# Nanobody substitutions against an Archaeoglobales HTH arsR-type domain-containing protein

Target sequence: MIICRKYFMEILLLLDESPMSFNELARVLKAYPDTLTRRLKEMKNAGLITDSRREGKLRYELTEKGRKAAKLVKDLRRILDELNEVIQE

Starting nanobody, numbered sequentially like the target: QVQLVESGGGSVQAGGSLRLSCAASGKTSLIRAMGWFRQAPGKEREGVAALDTRSGRTYYADSVKGRFTVSLDNAKNTVYLQMNSLKPEDTALYYCAADRWRLVNYLEPALYQYWGQGTQVTVSA

The two are predicted to dock like this:
């Protein structure tokens, strides 16, 4: 499942804040370039992100589907927190 | 549900020191990351110092290394930021943040789920 792949959720959370270039994502995620390239290709193919060109610079940004997914990731993290609290009772 | 309350902000002259505190309350036993972030007027929020609550590993922005120290008092669920040798460029609203997960980057604000309301630090020349 793509949602379990390394960096998937972090990329959604980061791009929900602002568009970012490949190099910016790699630096923030401390990601190896090959892994990040594969993930971004998978997310683009899934319709979650797109390339955008602003002032001659290529950046990734969320599509409308991607913004919906980012909101769901935030909800998922909250639900996982609640489940973990139940388990720790 | 975790609530974070910062305190200890204020005004000091350059070269002075301040100690910030962030008290966590609510369901704090599962917090894995805690950190300090700051935002100066007209700038984006940036990571300052953070720690992993289980391993104790600490992370610092290059601009504060050697001057700031982050620490945790587990008994009080309180994280501290000791700020020494303060400079005017350290002037900002300082936020405490926490998250339940190990983070790929402990100084990245977008990855943190819980936030305090902030405490102001002002450093005069």
């Amino acid at each position: 499942m793509i949602i379990c792949r390394k960096y998937f959720m972090e990329i959604l959370l980061l791009l929900d804040e602002s568009p970012m270039s490949f190099n910016e994502l790699a630096r923030v995620l401390k990601a190896y370039p090959d892994t990040l390239t594969r993930r971004l290709k998978e997310m683009k193919n899934a319709g979650l992100i797109t390339d955008s060109r602003r002032e001659g610079k290529l950046r990734y940004e969320l599509t409308e589907k991607g913004r919906k997914a980012a909101k769901l990731v935030k909800d998922l993290r909250r639900i996982l927190d609640e489940l973990n609290e139940v388990i720790q009772e | 549900q975790v609530q974070l309350v910062e305190s200890g902000g204020g005004s000091v002259q350059a070269g002075g020191s301040l100690r910030l505190s962030c008290a966590a309350s609510g369901k704090t036993s599962l917090i894995r990351a805690m950190g300090w972030f700051r935002q100066a007027p007209g700038k984006e929020r940036e990571g300052v110092a953070a720690l992993d609550t289980r391993s104790g590993r600490t992370y610092y922005a290059d601009s504060v290394k050697g001057r700031f120290t982050v620490s945790l008092d587990n008994a009080k669920n309180t994280v501290y930021l000791q700020m020494n040798s303060l400079k005017p460029e350290d002037t900002a609203l300082y936020y405490c943040a926490a998250d339940r997960w190990r983070l790929v980057n402990y100084l990245e604000p977008a990855l943190y789920q819980y936030w305090g309301q902030g405490t102001q630090v002002t450093v005069s020349a």

All structures and binding changes here come from computational prediction, not measurement.

## Trp101 to Gln

The first candidate changes Trp101 in the binder's CDR3. The starting nanobody, our initial reference, has no reliable docking arrangement, so the tryptophan's contacts are unknown.

The predicted effect is favorable for binding, and this becomes the reference. Gln101 grazes the target's Arg77 and Asp81. A smaller, polar side chain may suit that charged surface better than a bulky indole.

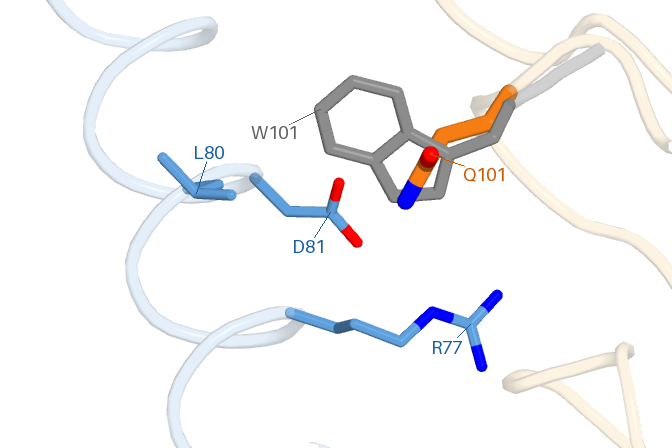
Trp101 to Gln near target Arg77, Leu80 and Asp81, with the old side chain gray, the new one orange and target residues blue. In every panel, a dashed line is a polar contact in that particular model; the text goes by what most predictions agree on, which may be fewer bonds.

## Arg57 to Ser and Arg100 to Gly

Binder Arg57, in CDR2, has no consistent target contact. Arg100, in CDR3, rests against the target's Asp81 and Glu85, forming a salt bridge with the latter.

The complex is likely tighter than with the reference, so both substitutions stay. Ser57 remains out of contact, Gly100 only brushes Asp81, and the binder's Leu30 trades target Gln88 for Asp81. Removing the long arginine may let the loops settle closer, although neither substitution is tested alone.

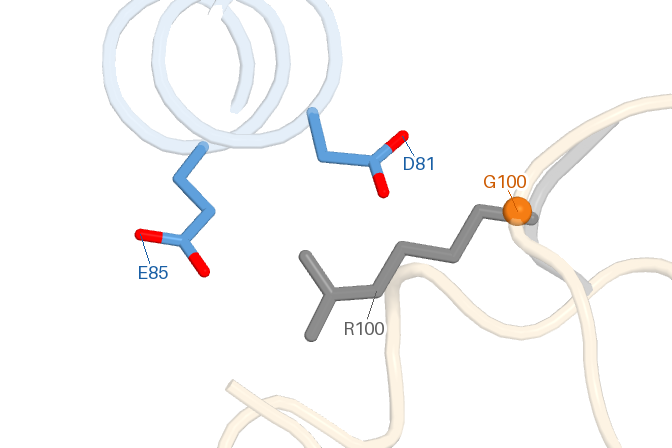
Arg100 to Gly beside target Asp81 and Glu85.

## Val104 to Ile and Tyr106 to Leu

In CDR3, Val104 sits against the target's Leu29, while Tyr106 has no regular partner.

Swap these in and the nanobody is predicted to bind about like the reference, which stays. Ile104 touches target Tyr7 as well as Leu29, and Leu106 makes no lasting contact. Binder Gln101 gains a hydrogen bond to target Asp81, while binder Leu30 leaves Asn84. Either branched hydrophobic residue seems acceptable at 104.

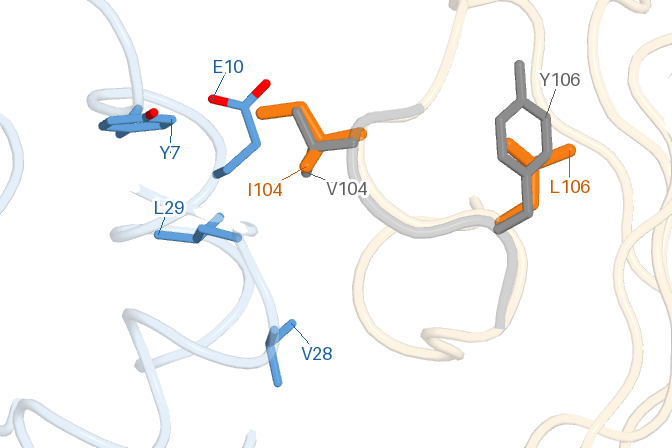
Val104 to Ile and Tyr106 to Leu, with target Tyr7, Glu10, Val28 and Leu29.

## Asn105 to Phe and Leu111 to Val

CDR3's Asn105 hydrogen-bonds to the backbone of target Val28. Leu111, in the same loop, contacts target Glu10 and Leu13, and its backbone hydrogen-bonds to Arg77.

The computed effect is strongly unfavorable for binding, and both are dropped. No dependable complex emerges. Phenylalanine cannot make the asparagine's side-chain hydrogen bond, and valine has less reach than leucine, so either could be responsible.

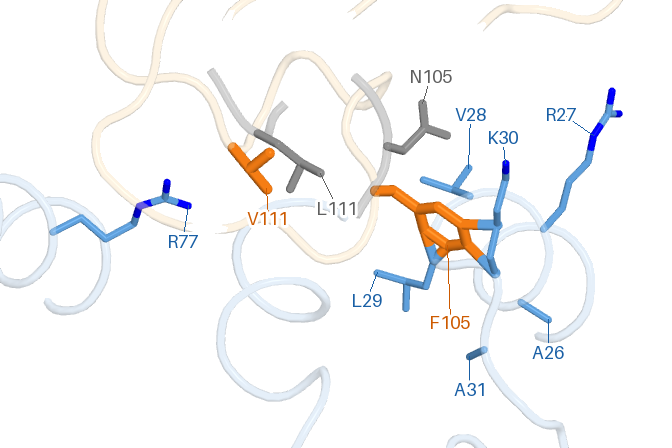
Asn105 to Phe and Leu111 to Val, with target Ala26 through Ala31 and Arg77.

## Glu108 to Tyr and Leu111 to Thr

Glu108 in CDR3 lies against target Leu14 and Val28, adjoining Leu111's contacts with Glu10 and Leu13.

This complex is likely far looser, so the reference stands. Again the docking is uncertain. Threonine is short and polar for a largely hydrophobic patch, and tyrosine might crowd it, but their effects cannot be separated.

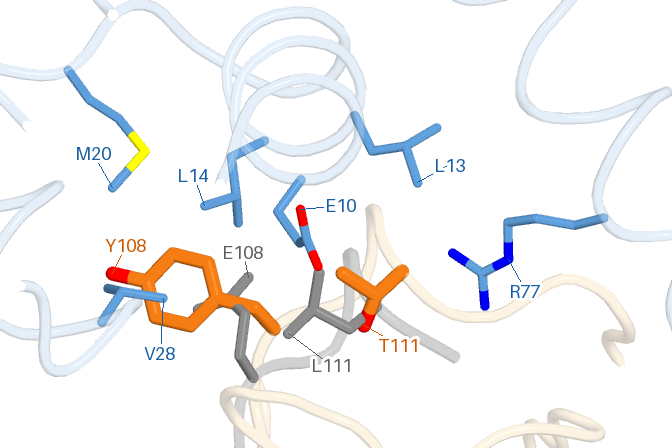
Glu108 to Tyr and Leu111 to Thr, with target Glu10, Leu13, Leu14, Met20, Val28 and Arg77.

## Leu111 to Phe

Here the binder's Leu111, which touches target Glu10, Leu13 and Arg77, changes alone.

With phenylalanine, the nanobody ends up a stronger predicted binder and becomes the reference. Phe111 keeps those contacts, including the backbone hydrogen bond, and extends to target Leu14 and Val28. Binder Gln101 also gains a hydrogen bond to target Asp81. The broad ring probably fills the hydrophobic patch more completely.

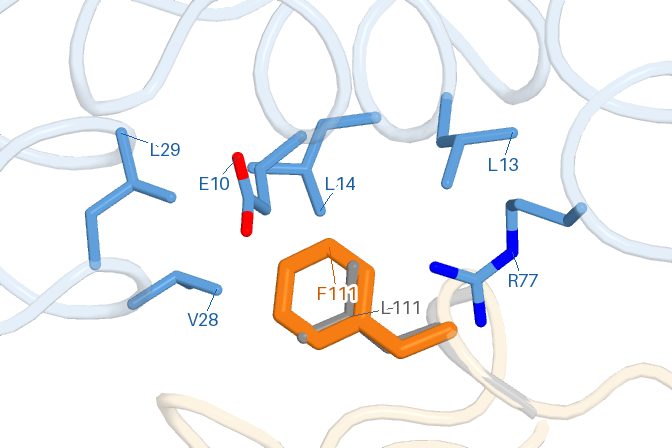
Leu111 to Phe among target Glu10, Leu13, Leu14, Val28, Leu29 and Arg77.

## Glu108 to Pro and Phe111 to Leu

Binder Glu108 and Phe111 both touch target Leu14 and Val28, with the ring also covering Glu10 and Leu13.

The predicted effect is unfavorable for binding, and neither is kept. Pro108 loses Leu14, Leu111 loses Val28, and Gln101 gives up its hydrogen bond to Asp81. A new backbone hydrogen bond from binder Ala110 to target Glu17 apparently cannot compensate. This fits a preference for phenylalanine, leaving proline's own effect unclear.

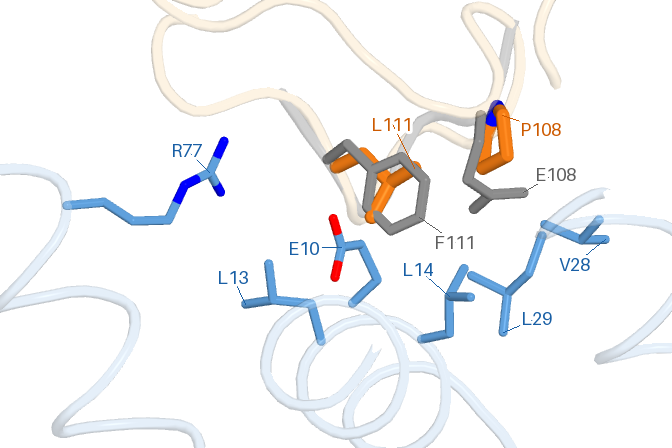
Glu108 to Pro and Phe111 to Leu, with target Glu10, Leu13, Leu14, Val28, Leu29 and Arg77.

## Gln113 to Asp

Gln113, late in CDR3, hydrogen-bonds to the target's Asp81.

The complex bearing aspartate is likely much looser, and the reference is unchanged. The binder no longer finds a convincing placement. Aspartate replaces a hydrogen-bond donor with a negative charge near target Asp81, while the binder already brings Asp99 to the same area, so repulsion is plausible in this setting.

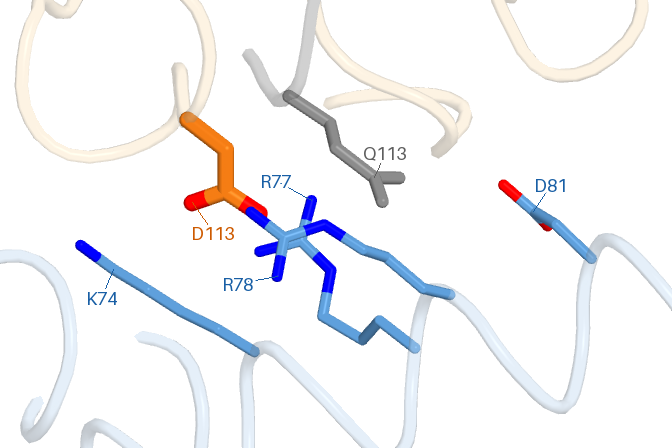
Gln113 to Asp near target Lys74, Arg77, Arg78 and Asp81.

## Met34 to Val and Gln113 to Asp

This candidate changes CDR1's Met34, which has no persistent target contact, together with Gln113, the partner of target Asp81.

Swap in both and you get a far weaker predicted binder, which is discarded. Its docking is unresolved, as with Asp113 alone. Val34 offers no apparent rescue, and its own effect is hidden.

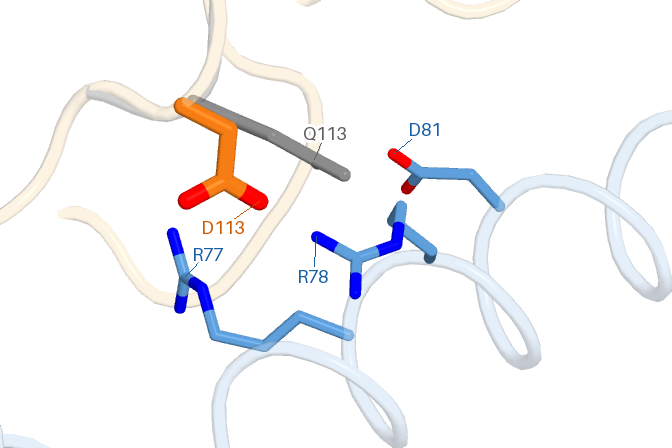
Gln113 to Asp, laid onto the earlier design's pose, with target Arg77, Arg78 and Asp81.

## Leu30 to Gln and Asn105 to Ile

CDR1's Leu30 leans on target Asp81 and Glu85, while CDR3's Asn105 bonds to the backbone of target Val28.

The modelled effect is strongly unfavorable for binding, so the reference stays. There is no trustworthy complex to inspect. Isoleucine removes the hydrogen-bonding amide at 105, and glutamine may fit the helix surface less well than leucine, so the cost could come from either.

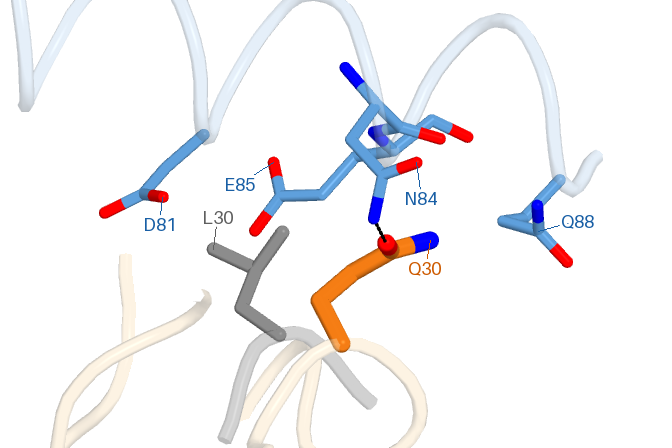
Leu30 to Gln beside target Asp81, Asn84, Glu85 and Gln88.

## Asp99 to Thr and Gln113 to Asp

CDR3's Asp99 forms a salt bridge with target Arg77, and Gln113 hydrogen-bonds to target Asp81.

This complex is likely tighter, and the candidate becomes the reference. Thr99 hydrogen-bonds to Arg77, while Asp113 takes over the salt bridge and makes a backbone hydrogen bond with target Arg78, despite sitting near the like-charged Asp81. The binder's Gln101 and Tyr114 also settle against Arg77 and Arg78, respectively.

Asp113 therefore depends on its context. My inference is that this site accommodates one binder carboxylate, whereas two repel each other and Asp81. Thr99 is never tested alone.

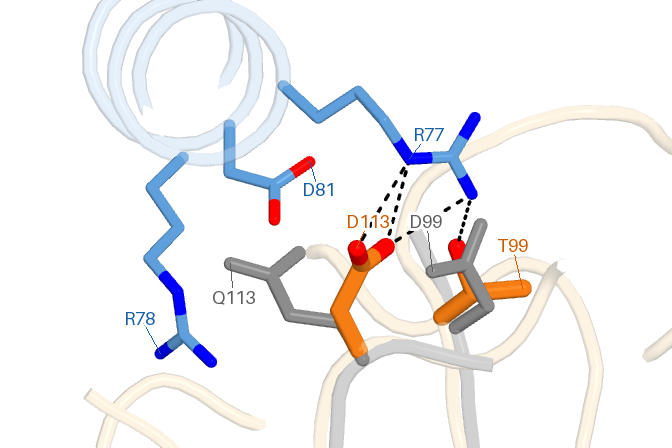
Asp99 to Thr and Gln113 to Asp, with target Arg77, Arg78 and Asp81.

## Phe111 to Ile and Tyr114 to Trp

Binder Phe111 covers target Glu10, Leu13, Leu14 and Val28. Tyr114, ending CDR3, lies against target Arg78 and hydrogen-bonds to Asp81.

With these substitutions, the nanobody is expected to bind far more weakly, and neither carries forward. No reliable binding mode remains. Like valine and threonine, isoleucine branches next to the backbone, which may fit poorly at 111. Tryptophan also adds bulk and removes the tyrosine hydroxyl, so the cause is ambiguous.

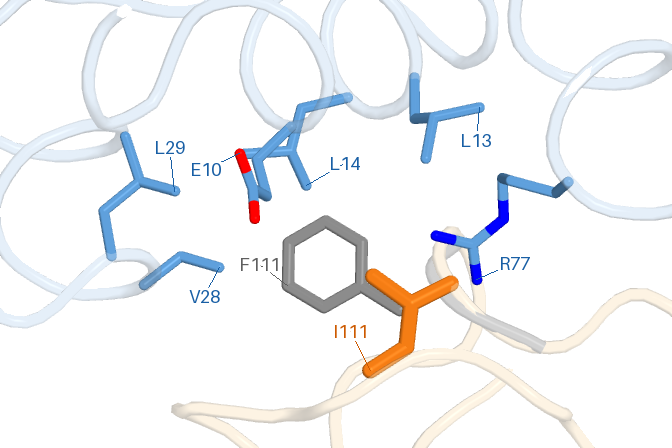
Phe111 to Ile, laid onto the earlier design's pose, with target Glu10, Leu13, Leu14, Val28, Leu29 and Arg77.

## Leu103 to Ala and Asn105 to Met

In CDR3, Leu103 just skims target Arg77, and Asn105 holds the backbone of target Val28.

The predicted effect is strongly unfavorable for binding, leaving the reference in place. Ala103 loses contact, and Met105 rests on target Val28 and Lys30 without the hydrogen bond. Binder Val104 and Phe111 lose Leu29 and Val28, respectively, although Leu30 gains target Gln88 and Gln101 bonds to Arg77's backbone. Asn105 may position the loop, though every replacement for it comes with a second substitution.

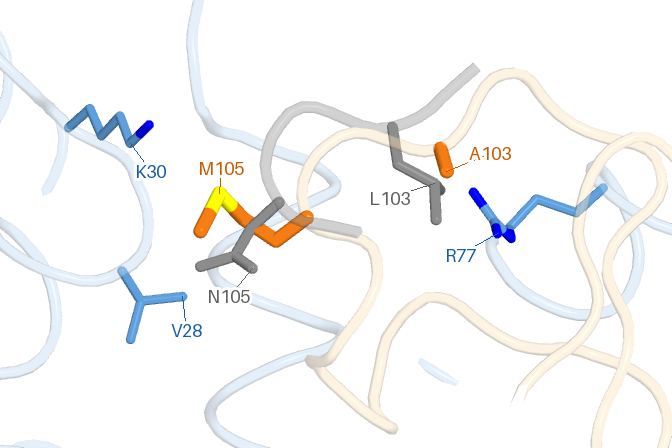
Leu103 to Ala and Asn105 to Met, with target Val28, Lys30 and Arg77.

## Leu30 to Ile and Gly100 to Tyr

Binder Leu30 contacts target Asp81 and Glu85, while Gly100 only lightly meets Asp81.

The resulting complex is likely looser, so both are set aside. Tyr100 covers Asp81 and Glu85, hydrogen-bonding to the latter, and Ile30 lies along target Asn84, Glu85 and Gln88. Binder Gln1 switches its hydrogen bond from target Glu82 to Glu85, and binder Asp113 and Tyr114 lose their Arg78 contacts. Bulk at 100 may shift the nanobody along the helix, though Ile30 could contribute.

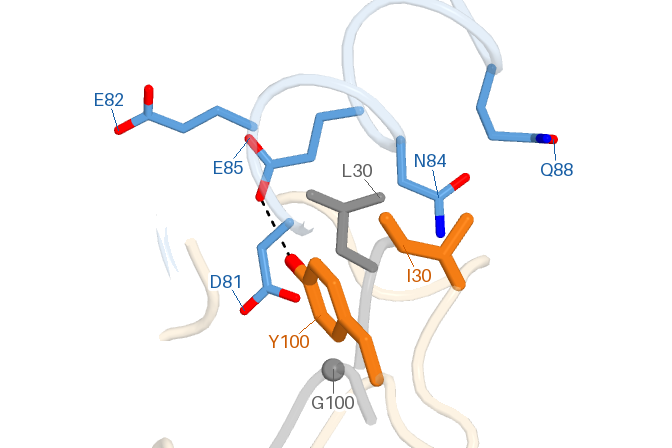
Leu30 to Ile and Gly100 to Tyr, with target Asp81, Glu82, Asn84, Glu85 and Gln88.

## Leu30 to Tyr and Tyr114 to Gln

Binder Leu30 sits on target Asp81 and Glu85, and Tyr114 engages target Arg78 and Asp81.

Swap these in and the nanobody ends up a weaker predicted binder, so the reference holds. Tyr30 keeps leucine's contacts and adds a backbone hydrogen bond with Glu85, but Gln114 has no stable partner. Binder Gln1, Phe111 and Asp113 also lose their links to target Glu82, Val28 and Arg78, respectively. Losing the ring and hydroxyl at 114 is the more evident explanation, though it is not isolated.

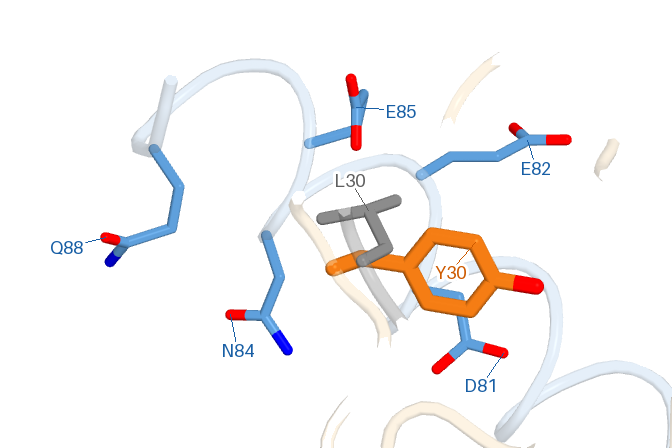
Leu30 to Tyr, with target Asp81, Glu82, Asn84, Glu85 and Gln88.

## Ser29 to Gln and Thr99 to Asp

CDR1's Ser29 makes glancing contact with target Glu85 and Gln88, and CDR3's Thr99 hydrogen-bonds to target Arg77.

The computed effect is strongly unfavorable for binding, and the candidate is dropped. Its placement becomes uncertain, as in both earlier candidates pairing Asp99 with Asp113. That supports the idea of crowded negative charges, although Gln29 may share responsibility.

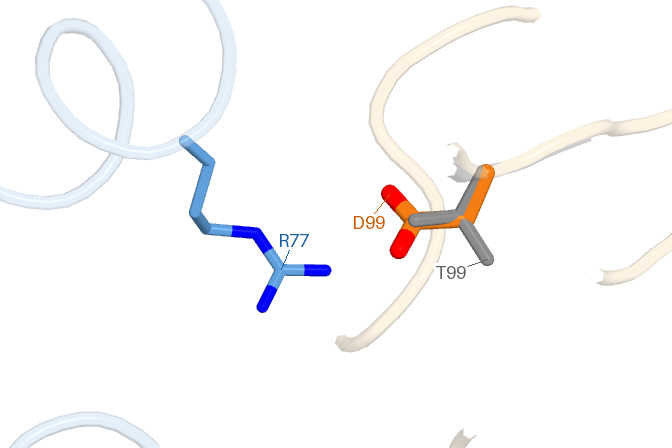
Thr99 to Asp, laid onto the earlier design's pose, with target Arg77.

## The final design and what the target favors

The best design comes from the Asp99 to Thr and Gln113 to Asp candidate, which also carries Ser57, Gly100, Gln101 and Phe111. It has a confidently modelled interface and is predicted to bind far better than the starting nanobody.

Final sequence: QVQLVESGGGSVQAGGSLRLSCAASGKTSLIRAMGWFRQAPGKEREGVAALDTRSGSTYYADSVKGRFTVSLDNAKNTVYLQMNSLKPEDTALYYCAATGQRLVNYLEPAFYDYWGQGTQVTVSA

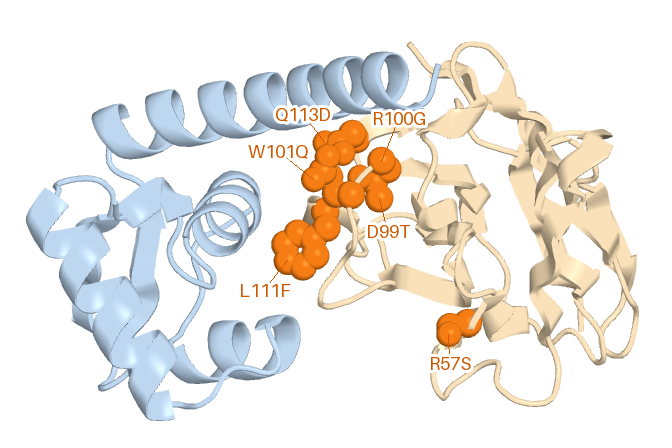
The final complex, with the target pale blue, the binder pale orange and side chains that differ from the start as orange spheres.

The predictions favor an interface carried mainly by CDR3. On the target patch formed by Glu10, Leu13, Leu14 and Val28, they prefer phenylalanine at binder position 111, flanked by Glu108 and Ala110. Nearby, they favor keeping Asn105 to bond with target Val28's backbone, and valine or isoleucine at 104 against target Leu29.

Around target Arg77, Arg78 and Asp81, the favored binder arrangement is neutral Thr99 with acidic Asp113, supported by polar Gln101 and Tyr114's ring and hydroxyl. Further along that helix, the best design keeps position 100 small, with Leu30 and Lys27 against target Glu85 and framework Gln1 bonding to target Arg78 and Glu82.

The clearest thing to avoid is aspartate at both 99 and 113. On evidence from paired substitutions only, the predictions also discourage beta-branched residues at 111, hydrophobic replacements for Asn105, bulk at 100 and replacing Tyr114.